User: My target is a predicted metal-binding protein from Acidaminococcaceae, or possibly one domain of it: MKKVAIIRCLDVSMRCVGASCMKSFNNRTVKFERYGDEKLELFAGLTCNGCGKTVENDEGLKKKLDRLAEEPVDVVHFSSCTNKKDKENPELKKRCPWVEKMKDYLEGKGVEVVYGTHH

The starting binder is this nanobody: QVQLVESGGGLVQAGGSLRLSCVVSGSISNILYMGWYRQAPGKQRELVAAINTEGYTLYVDSVKGRFTISKDNAKKTVYLQMNSLKPEDTADYFCNLVEADYELYEVWGQGTQVTVSS

Computed backbone of the complex, before any changes:
């Protein structure tokens, strides 16, 4: 059994309920197909603390990520909403640089990181 | 519509300095952060530095201590001060901004070339 957490973008979450992330988890679709029939527990759904916040400069974010590592959570998925789309060419996507800082921290603590949920 | 215009690129000898400017024009709302990226021939575009609305900054390790990102809100301008330039800093430099709407969107400038000769 694997414990999974999903991290979403704070600013997008102000108007998006995250339904597609939850549907993909529940139905084992898209980025959750990788688990096949393995038993999963959704341990947490959370957000970052806003652009510019890192584990070095935001105690709240550090507490949230430490809680995941101390459980431990086996895998963290960064929601597709953490990717940035090129406004003129929306199929081009790039990672949020603040998410990359969180990824490095989690991996340093032994937590696997996967980019994406429902795409 | 939002436009980003970079300036300040050019040819400079190793060890020298350049200051890039990026002026934002048009209607702007919900900007989360702005940044500088660079792309050398045959390489992918990579982040160099970013700055959010509160002044928090992020740098790629290869430029820490040499480059400084800053902003002037009154002029709607973001700067990249580039000191101790090296030939490996040679690239096209692009300004961007990221705004939140239904998703995260980024907008790019046209770029400015920086060439560092040995």
């Amino acid at each position: 059994m694997k414990k999974v957490a999903i991290i979403r973008c704070l600013d997008v979450s102000m108007r998006c309920v995250g339904a597609s992330c939850m549907k993909s988890f529940n139905n084992r679709t898209v980025k959750f197909e990788r688990y096949g029939d393995e038993k999963l527990e959704l341990f947490a759904g959370l957000t970052c603390n806003g652009c510019g916040k890192t584990v070095e400069n935001d105690e709240g974010l550090k507490k949230k990520l430490d809680r995941l590592a101390e459980e431990p959570v086996d895998v963290v998925h960064f929601s597709s909403c953490t990717n940035k789309k090129d406004k003129e060419n929306p199929e081009l996507k790039k990672r949020c640089p603040w998410v990359e800082k969180m990824k490095d921290y989690l991996e340093g603590k032994g937590v696997e990181v996967v980019y994406g949920t429902h795409h | 519509q939002v436009q980003l215009v970079e300036s300040g690129g050019g040819l400079v000898q190793a060890g020298g300095s350049l200051r890039l400017s990026c002026v934002v024009s048009g209607s702007i709302s919900n900007i989360l952060y702005m940044g500088w990226y660079r792309q050398a021939p045959g390489k992918q575009r990579e982040l160099v530095a970013a700055i959010n609305t509160e002044g928090y900054t992020l740098y790629v390790d290869s430029v820490k201590g040499r480059f400084t990102i800053s902003k002037d809100n009154a002029k709607k301008t973001v700067y990249l001060q580039m000191n101790s330039l090296k030939p490996e800093d040679t690239a096209d430099y692009f300004c961007n901004l990221v705004e939140a709407d239904y998703e995260l969107y980024e907008v790019w400038g046209q770029g400015t070339q920086v060439t560092v000769s040995s």

How does it sit?

Model: All structures and effects on binding here are computed, not measured. Numbering is sequential along each chain rather than by an antibody scheme.

The binder's CDR3 runs along the target's Lys84–Lys87 loop, making backbone hydrogen bonds and salt bridges. CDR1 and CDR2 meet the target's Cys51 loop and the helix bearing Pro97, Trp98 and Lys101. This design is the first template, the running best against which each candidate is compared.

User: How does the candidate with L32F and Y33K fare?

Model: It is predicted to fare worse. In CDR1, Leu32 touches the target's Asp11 and Cys51, while Tyr33 lies against Cys51, Pro97 and Trp98. The candidate has no reliable placement. Lysine may suit that largely nonpolar patch poorly, but either mutation could be responsible.

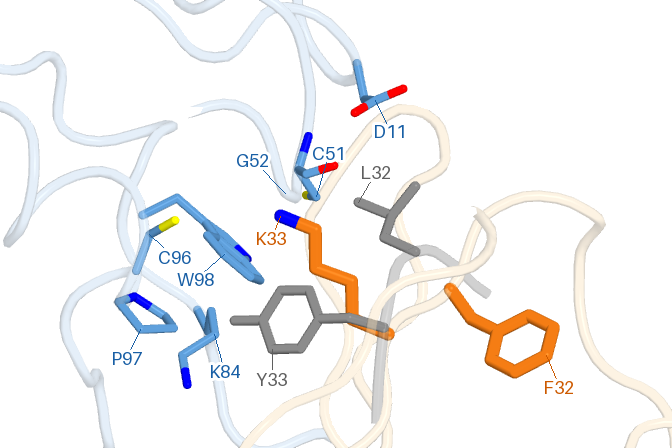
L32F and Y33K, overlaid on the template's pose near the target's Asp11, Cys51 and Trp98, with old side chains gray, new ones orange and target residues blue. Only one of the repeated predictions is pictured each time, with dashes for its possible hydrogen bonds; only those that persist from model to model count as bonds in the text.

User: Would you keep L58I with V98E, or drop it?

Model: Drop it; predicted binding suffers. Leu58 in CDR2 covers the target's Pro97, Trp98 and Lys101, and Val98 in CDR3 rests against its Lys84. Glutamate might seem a natural partner for lysine, but this pair leaves the pose uncertain.

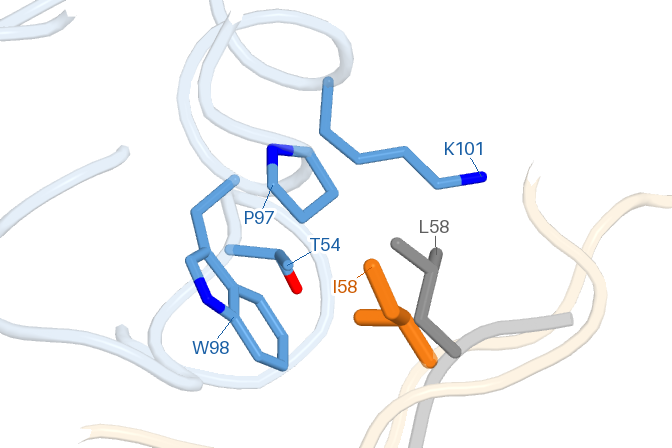
L58I beside the target's Pro97, Trp98 and Lys101.

User: Is T57E an upgrade?

Model: No, it's a predicted sideways move. Thr57 in CDR2 only grazes the target's Trp98, and glutamate finds no lasting partner.

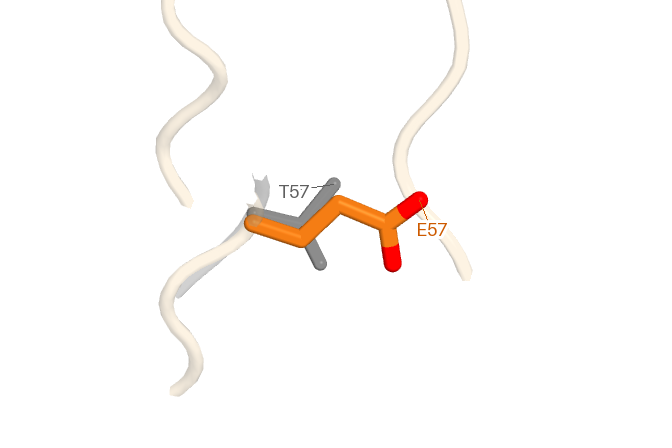
T57E, with no target residue close enough to be drawn.

User: Following L58W, how does the binder compare?

Model: It is predicted to bind far better and becomes the template. Tryptophan gives up leucine's contact with the target's Pro97 but keeps Trp98 and Lys101, where its broad ring probably offers a better packing surface. The binder's Leu47 also reaches that tryptophan on the target, and its Glu54 pairs with Lys53, although Tyr37 loses a hydrogen bond to Lys84.

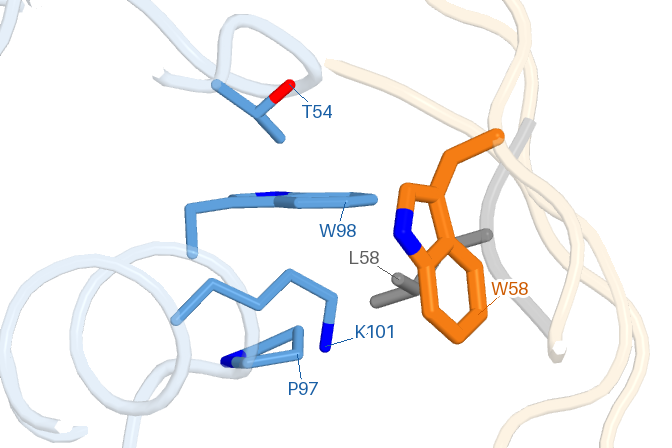
L58W beside the target's Pro97, Trp98 and Lys101.

User: Quick check on L32Y with N52D: gain, loss or wash?

Model: A large predicted loss, with no dependable pose. Leu32 and CDR2's Asn52 both meet the target's Cys51, the latter by a backbone hydrogen bond. Aspartate cannot donate such a bond and tyrosine adds bulk, so either could be the cause.

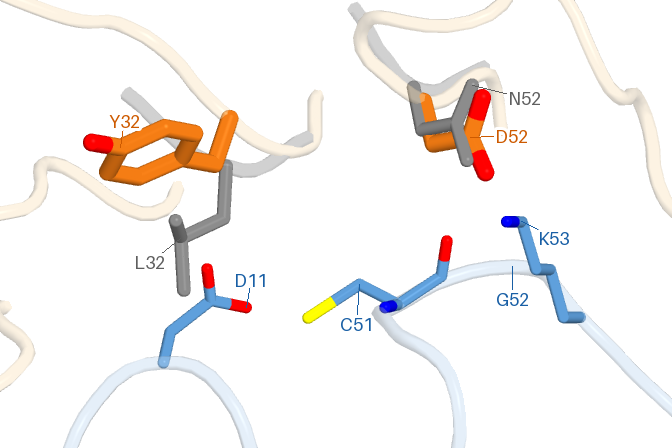
L32Y and N52D, overlaid on the template's pose near the target's Asp11 and Cys51.

User: Briefly: Y33W with Y105D, and binding?

Model: The pair impairs predicted binding. Trp33 adds the target's Pro97 to tyrosine's contacts with Cys51 and Trp98. In CDR3, Asp105 trades packing against the target's Lys85 and Lys87 for a salt bridge to Lys87. The pose also shifts, so the cause is hard to isolate.

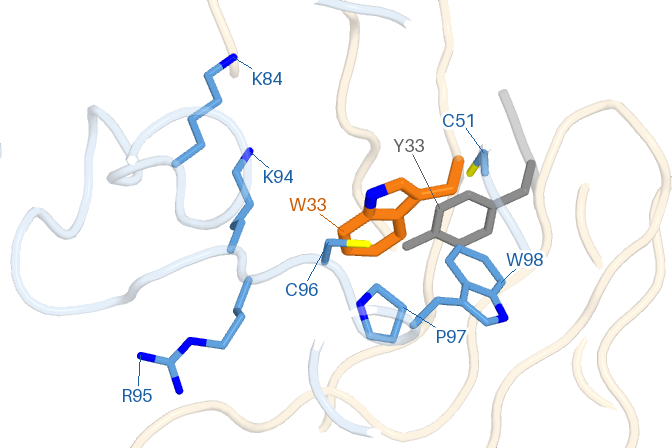
Y33W beside the target's Cys51, Pro97 and Trp98.

User: How does V98S fare against the template?

Model: Far worse in the prediction, with no convincing placement. Valine lies against the target's Lys84, whose long hydrocarbon stem probably needs a nonpolar neighbor rather than a small, polar serine.

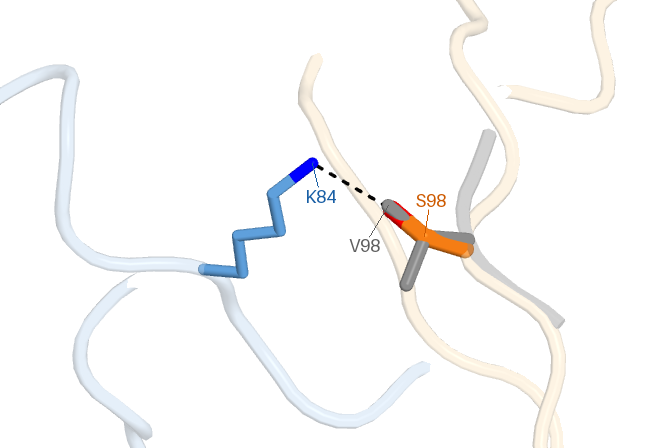
V98S beside the target's Lys84.

User: Keep or drop D101S with L104F?

Model: Drop it; modelled binding suffers. In CDR3, Ser101 preserves the backbone hydrogen bond to the target's Arg15. Leu104 nestles among the target's Cys9, Val12, Thr82 and Lys84, whereas phenylalanine loses Val12 and Thr82. A rigid ring may fit poorly, though it isn't tried alone.

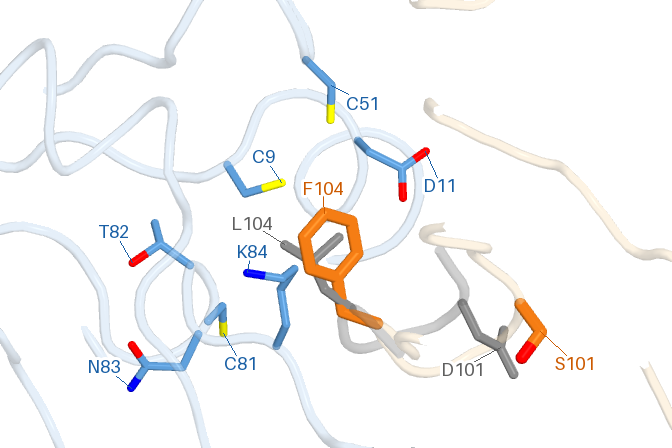
L104F and D101S, with the target's Cys9, Thr82 and Lys84.

User: Is D101G with Y105Q an upgrade?

Model: No, the prediction is level. Gly101 still bonds to the target's Arg15 through its backbone, which needs no side chain. Gln105 keeps tyrosine's contact with Lys87 and loses Lys85.

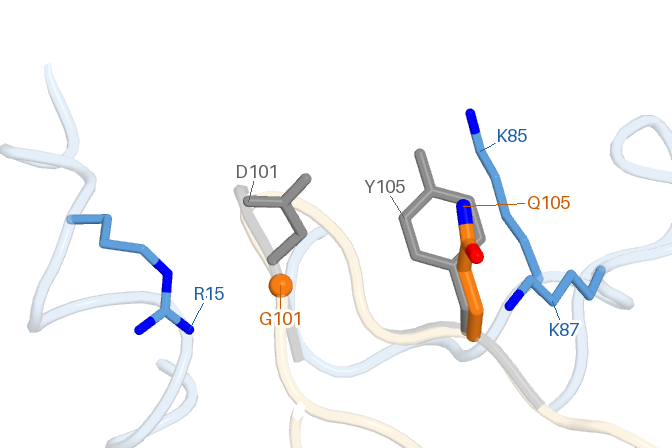
Y105Q and D101G near the target's Arg15, Lys85 and Lys87.

User: Following D101Q alone, how does it compare?

Model: It is expected to bind comparably. The backbone bond to the target's Arg15 survives again, suggesting that aspartate's charge contributes little.

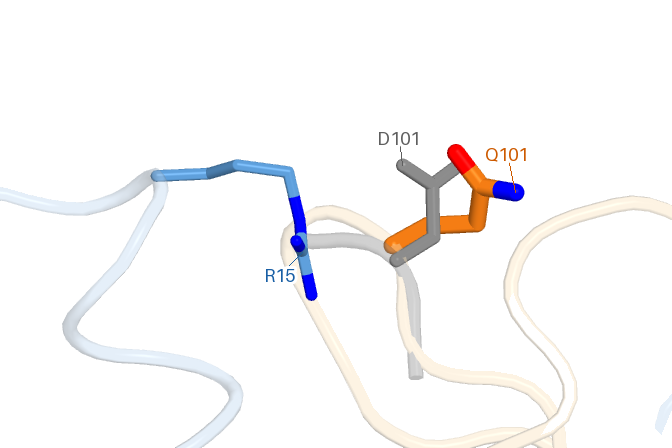
D101Q beside the target's Arg15.

User: L104Q: gain, loss or wash?

Model: A predicted wash. Glutamine loses leucine's packing with the target's Cys9, Val12 and Thr82, but hydrogen-bonds to Asp11 and Lys84, which may compensate. The backbone bond to Lys85 stays.

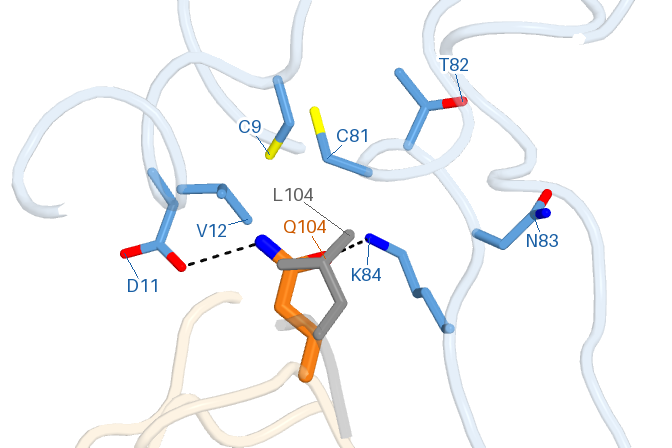
L104Q among the target's Cys9, Asp11, Val12 and Lys84.

User: Briefly: Y105E and binding?

Model: It impairs predicted binding. Glutamate forms a salt bridge with the target's Lys87 but loses tyrosine's contact with Lys85. Gln105 loses that contact too in a candidate that holds level, so the loss alone is no explanation. Negative charge may be unwelcome here, as the Asp105 candidate also suggests.

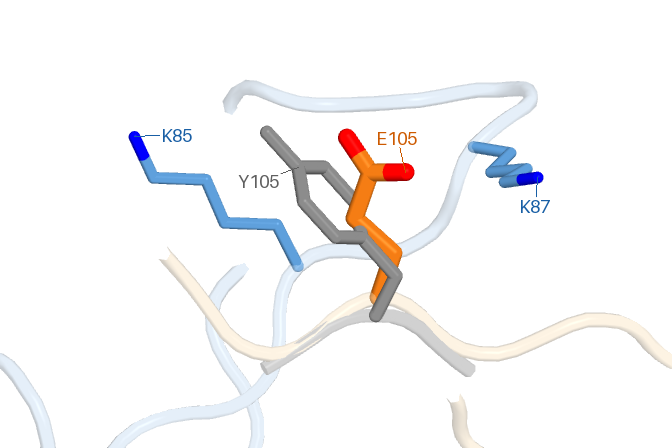
Y105E beside the target's Lys85 and Lys87.

User: How does E54Y with W58Y fare?

Model: About equally, by prediction. Tyr54 forfeits glutamate's salt bridge to the target's Lys53 and only brushes Asp11. Tyr58 keeps tryptophan's contacts with Trp98 and Lys101 and adds Gly52, suggesting that another aromatic ring can serve.

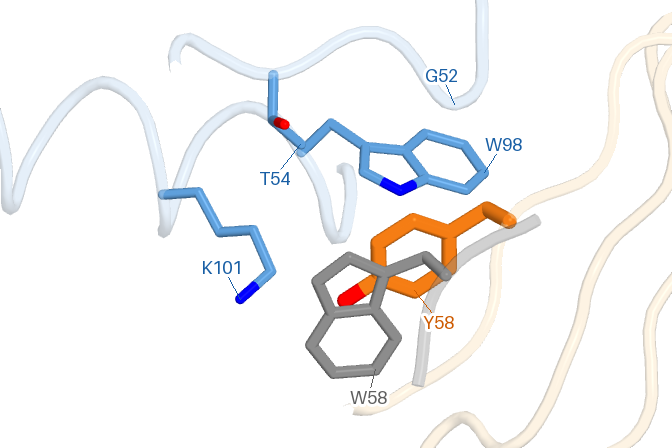
W58Y beside the target's Gly52, Trp98 and Lys101.

User: Would you keep D101N with L104M?

Model: Either way; predicted binding hardly shifts, so the template stays. Asn101 adds a side-chain hydrogen bond to the target's Arg15. Flexible, nonpolar Met104 retains leucine's contacts with Cys9, Thr82 and Lys84, though not Val12.

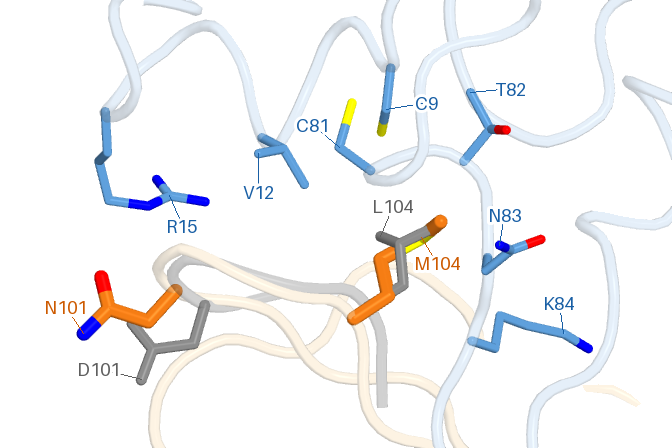
L104M and D101N near the target's Cys9, Arg15, Thr82 and Lys84.

User: Is L104E an upgrade?

Model: No, it's a steep predicted downgrade, leaving the pose unresolved. Since the similarly shaped glutamine is tolerated, charge is the likely problem: a carboxylate would enter leucine's partly nonpolar niche near the target's Asp11.

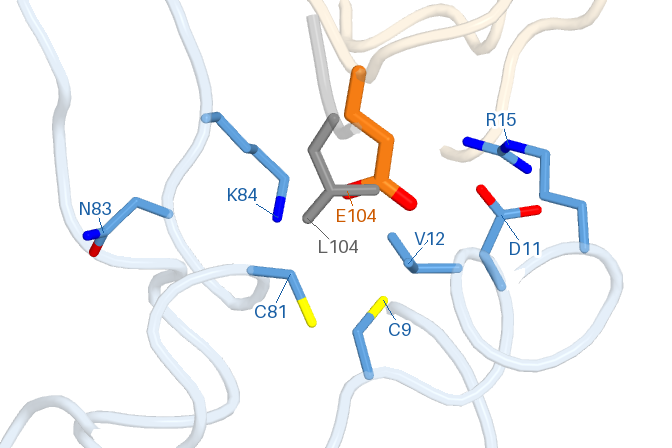
L104E among the target's Cys9, Asp11, Val12 and Lys84.

User: Following E99D with Y105F, how does it compare?

Model: It is predicted to bind far worse, with no trustworthy pose. Glu99 in CDR3 forms a salt bridge with the target's Lys87, which the shorter aspartate may not reach. Phenylalanine removes the hydroxyl from Tyr105, beside Lys85 and Lys87. Their effects can't be separated.

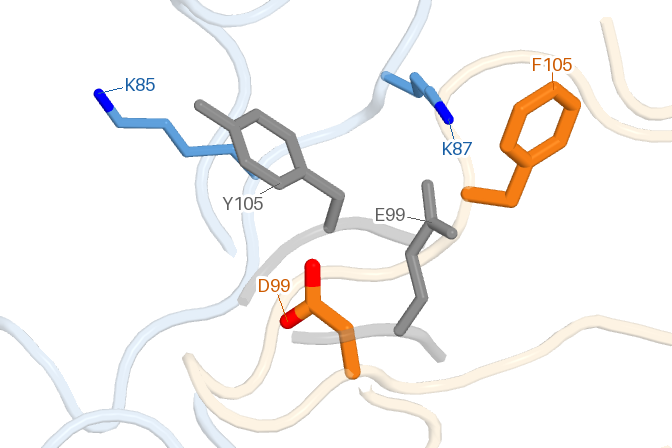
Y105F and E99D, overlaid on the template's pose near the target's Lys85 and Lys87.

User: V107T: gain, loss or wash?

Model: A computed wash. Val107 in CDR3 leans on the target's Lys87, while the more polar threonine scarcely reaches it. That contact seems dispensable.

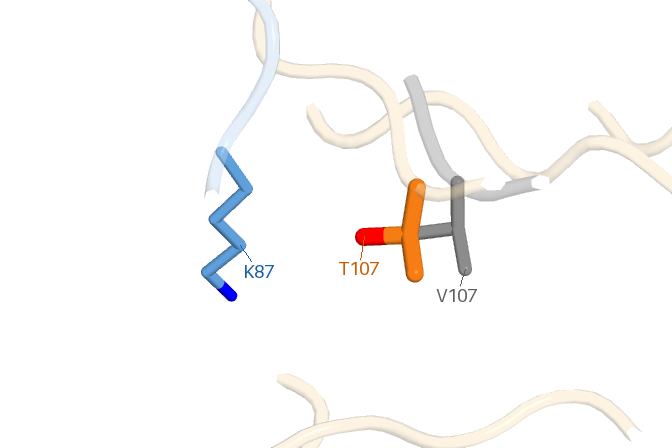
V107T beside the target's Lys87.

User: Briefly: A100L with Y105W, and binding?

Model: The pair improves predicted binding and becomes the template. Ala100 in CDR3 only skims the target's Asp11 and Arg15, whereas leucine settles against Asp11 and Val12. Trp105 keeps tyrosine's contacts with Lys85 and Lys87 and extends to Pro90. The added packing plausibly outweighs the loss of Asp101's backbone bond to the target's Arg15, but neither mutation can take sole credit.

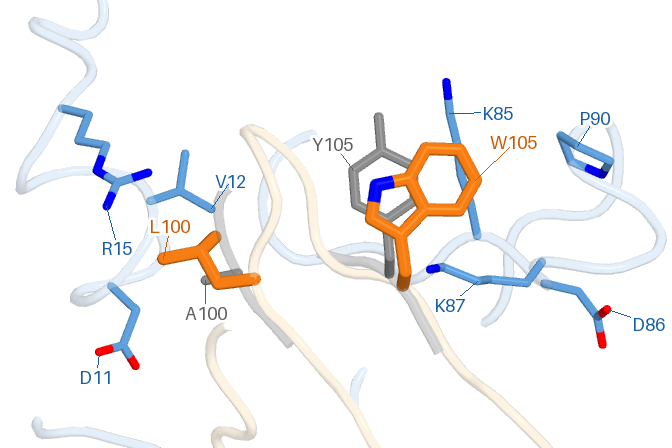
Y105W and A100L near the target's Asp11, Val12, Lys85, Lys87 and Pro90.

User: Which design is best overall?

Model: The one carrying L58W, A100L and Y105W: QVQLVESGGGLVQAGGSLRLSCVVSGSISNILYMGWYRQAPGKQRELVAAINTEGYTWYVDSVKGRFTISKDNAKKTVYLQMNSLKPEDTADYFCNLVELDYELWEVWGQGTQVTVSS

It is predicted to bind far better than the start, with moderate confidence in the modelled interface.

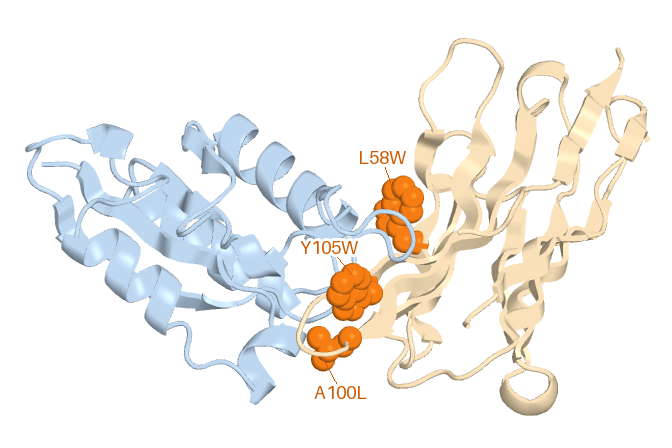
The final complex, with the target pale blue, the binder pale orange and side chains that differ from the start as orange spheres.

User: What does this target want from a binder?

Model: The predictions favor an aromatic ring at binder position 58, against the target's Trp98 and Lys101. They also favor Leu100 and Trp105 together, reaching the target's Val12 and Pro90. Along the target's lysine-rich loop, they support valine at binder position 98 and an uncharged, non-aromatic side chain at 104: leucine, methionine or glutamine.

The best design retains salt bridges from Glu99, Glu103 and Glu106, plus Leu32, Tyr33 and Asn52 around the target's Cys51, though none of these is tested alone. Binder positions 57, 101 and 107 tolerate the changes tried.

Avoid serine at binder position 98 and new negative charge at 104 or 105. Despite the target's many lysines, the predictions favor fitting against their nonpolar stems over adding more acidic partners.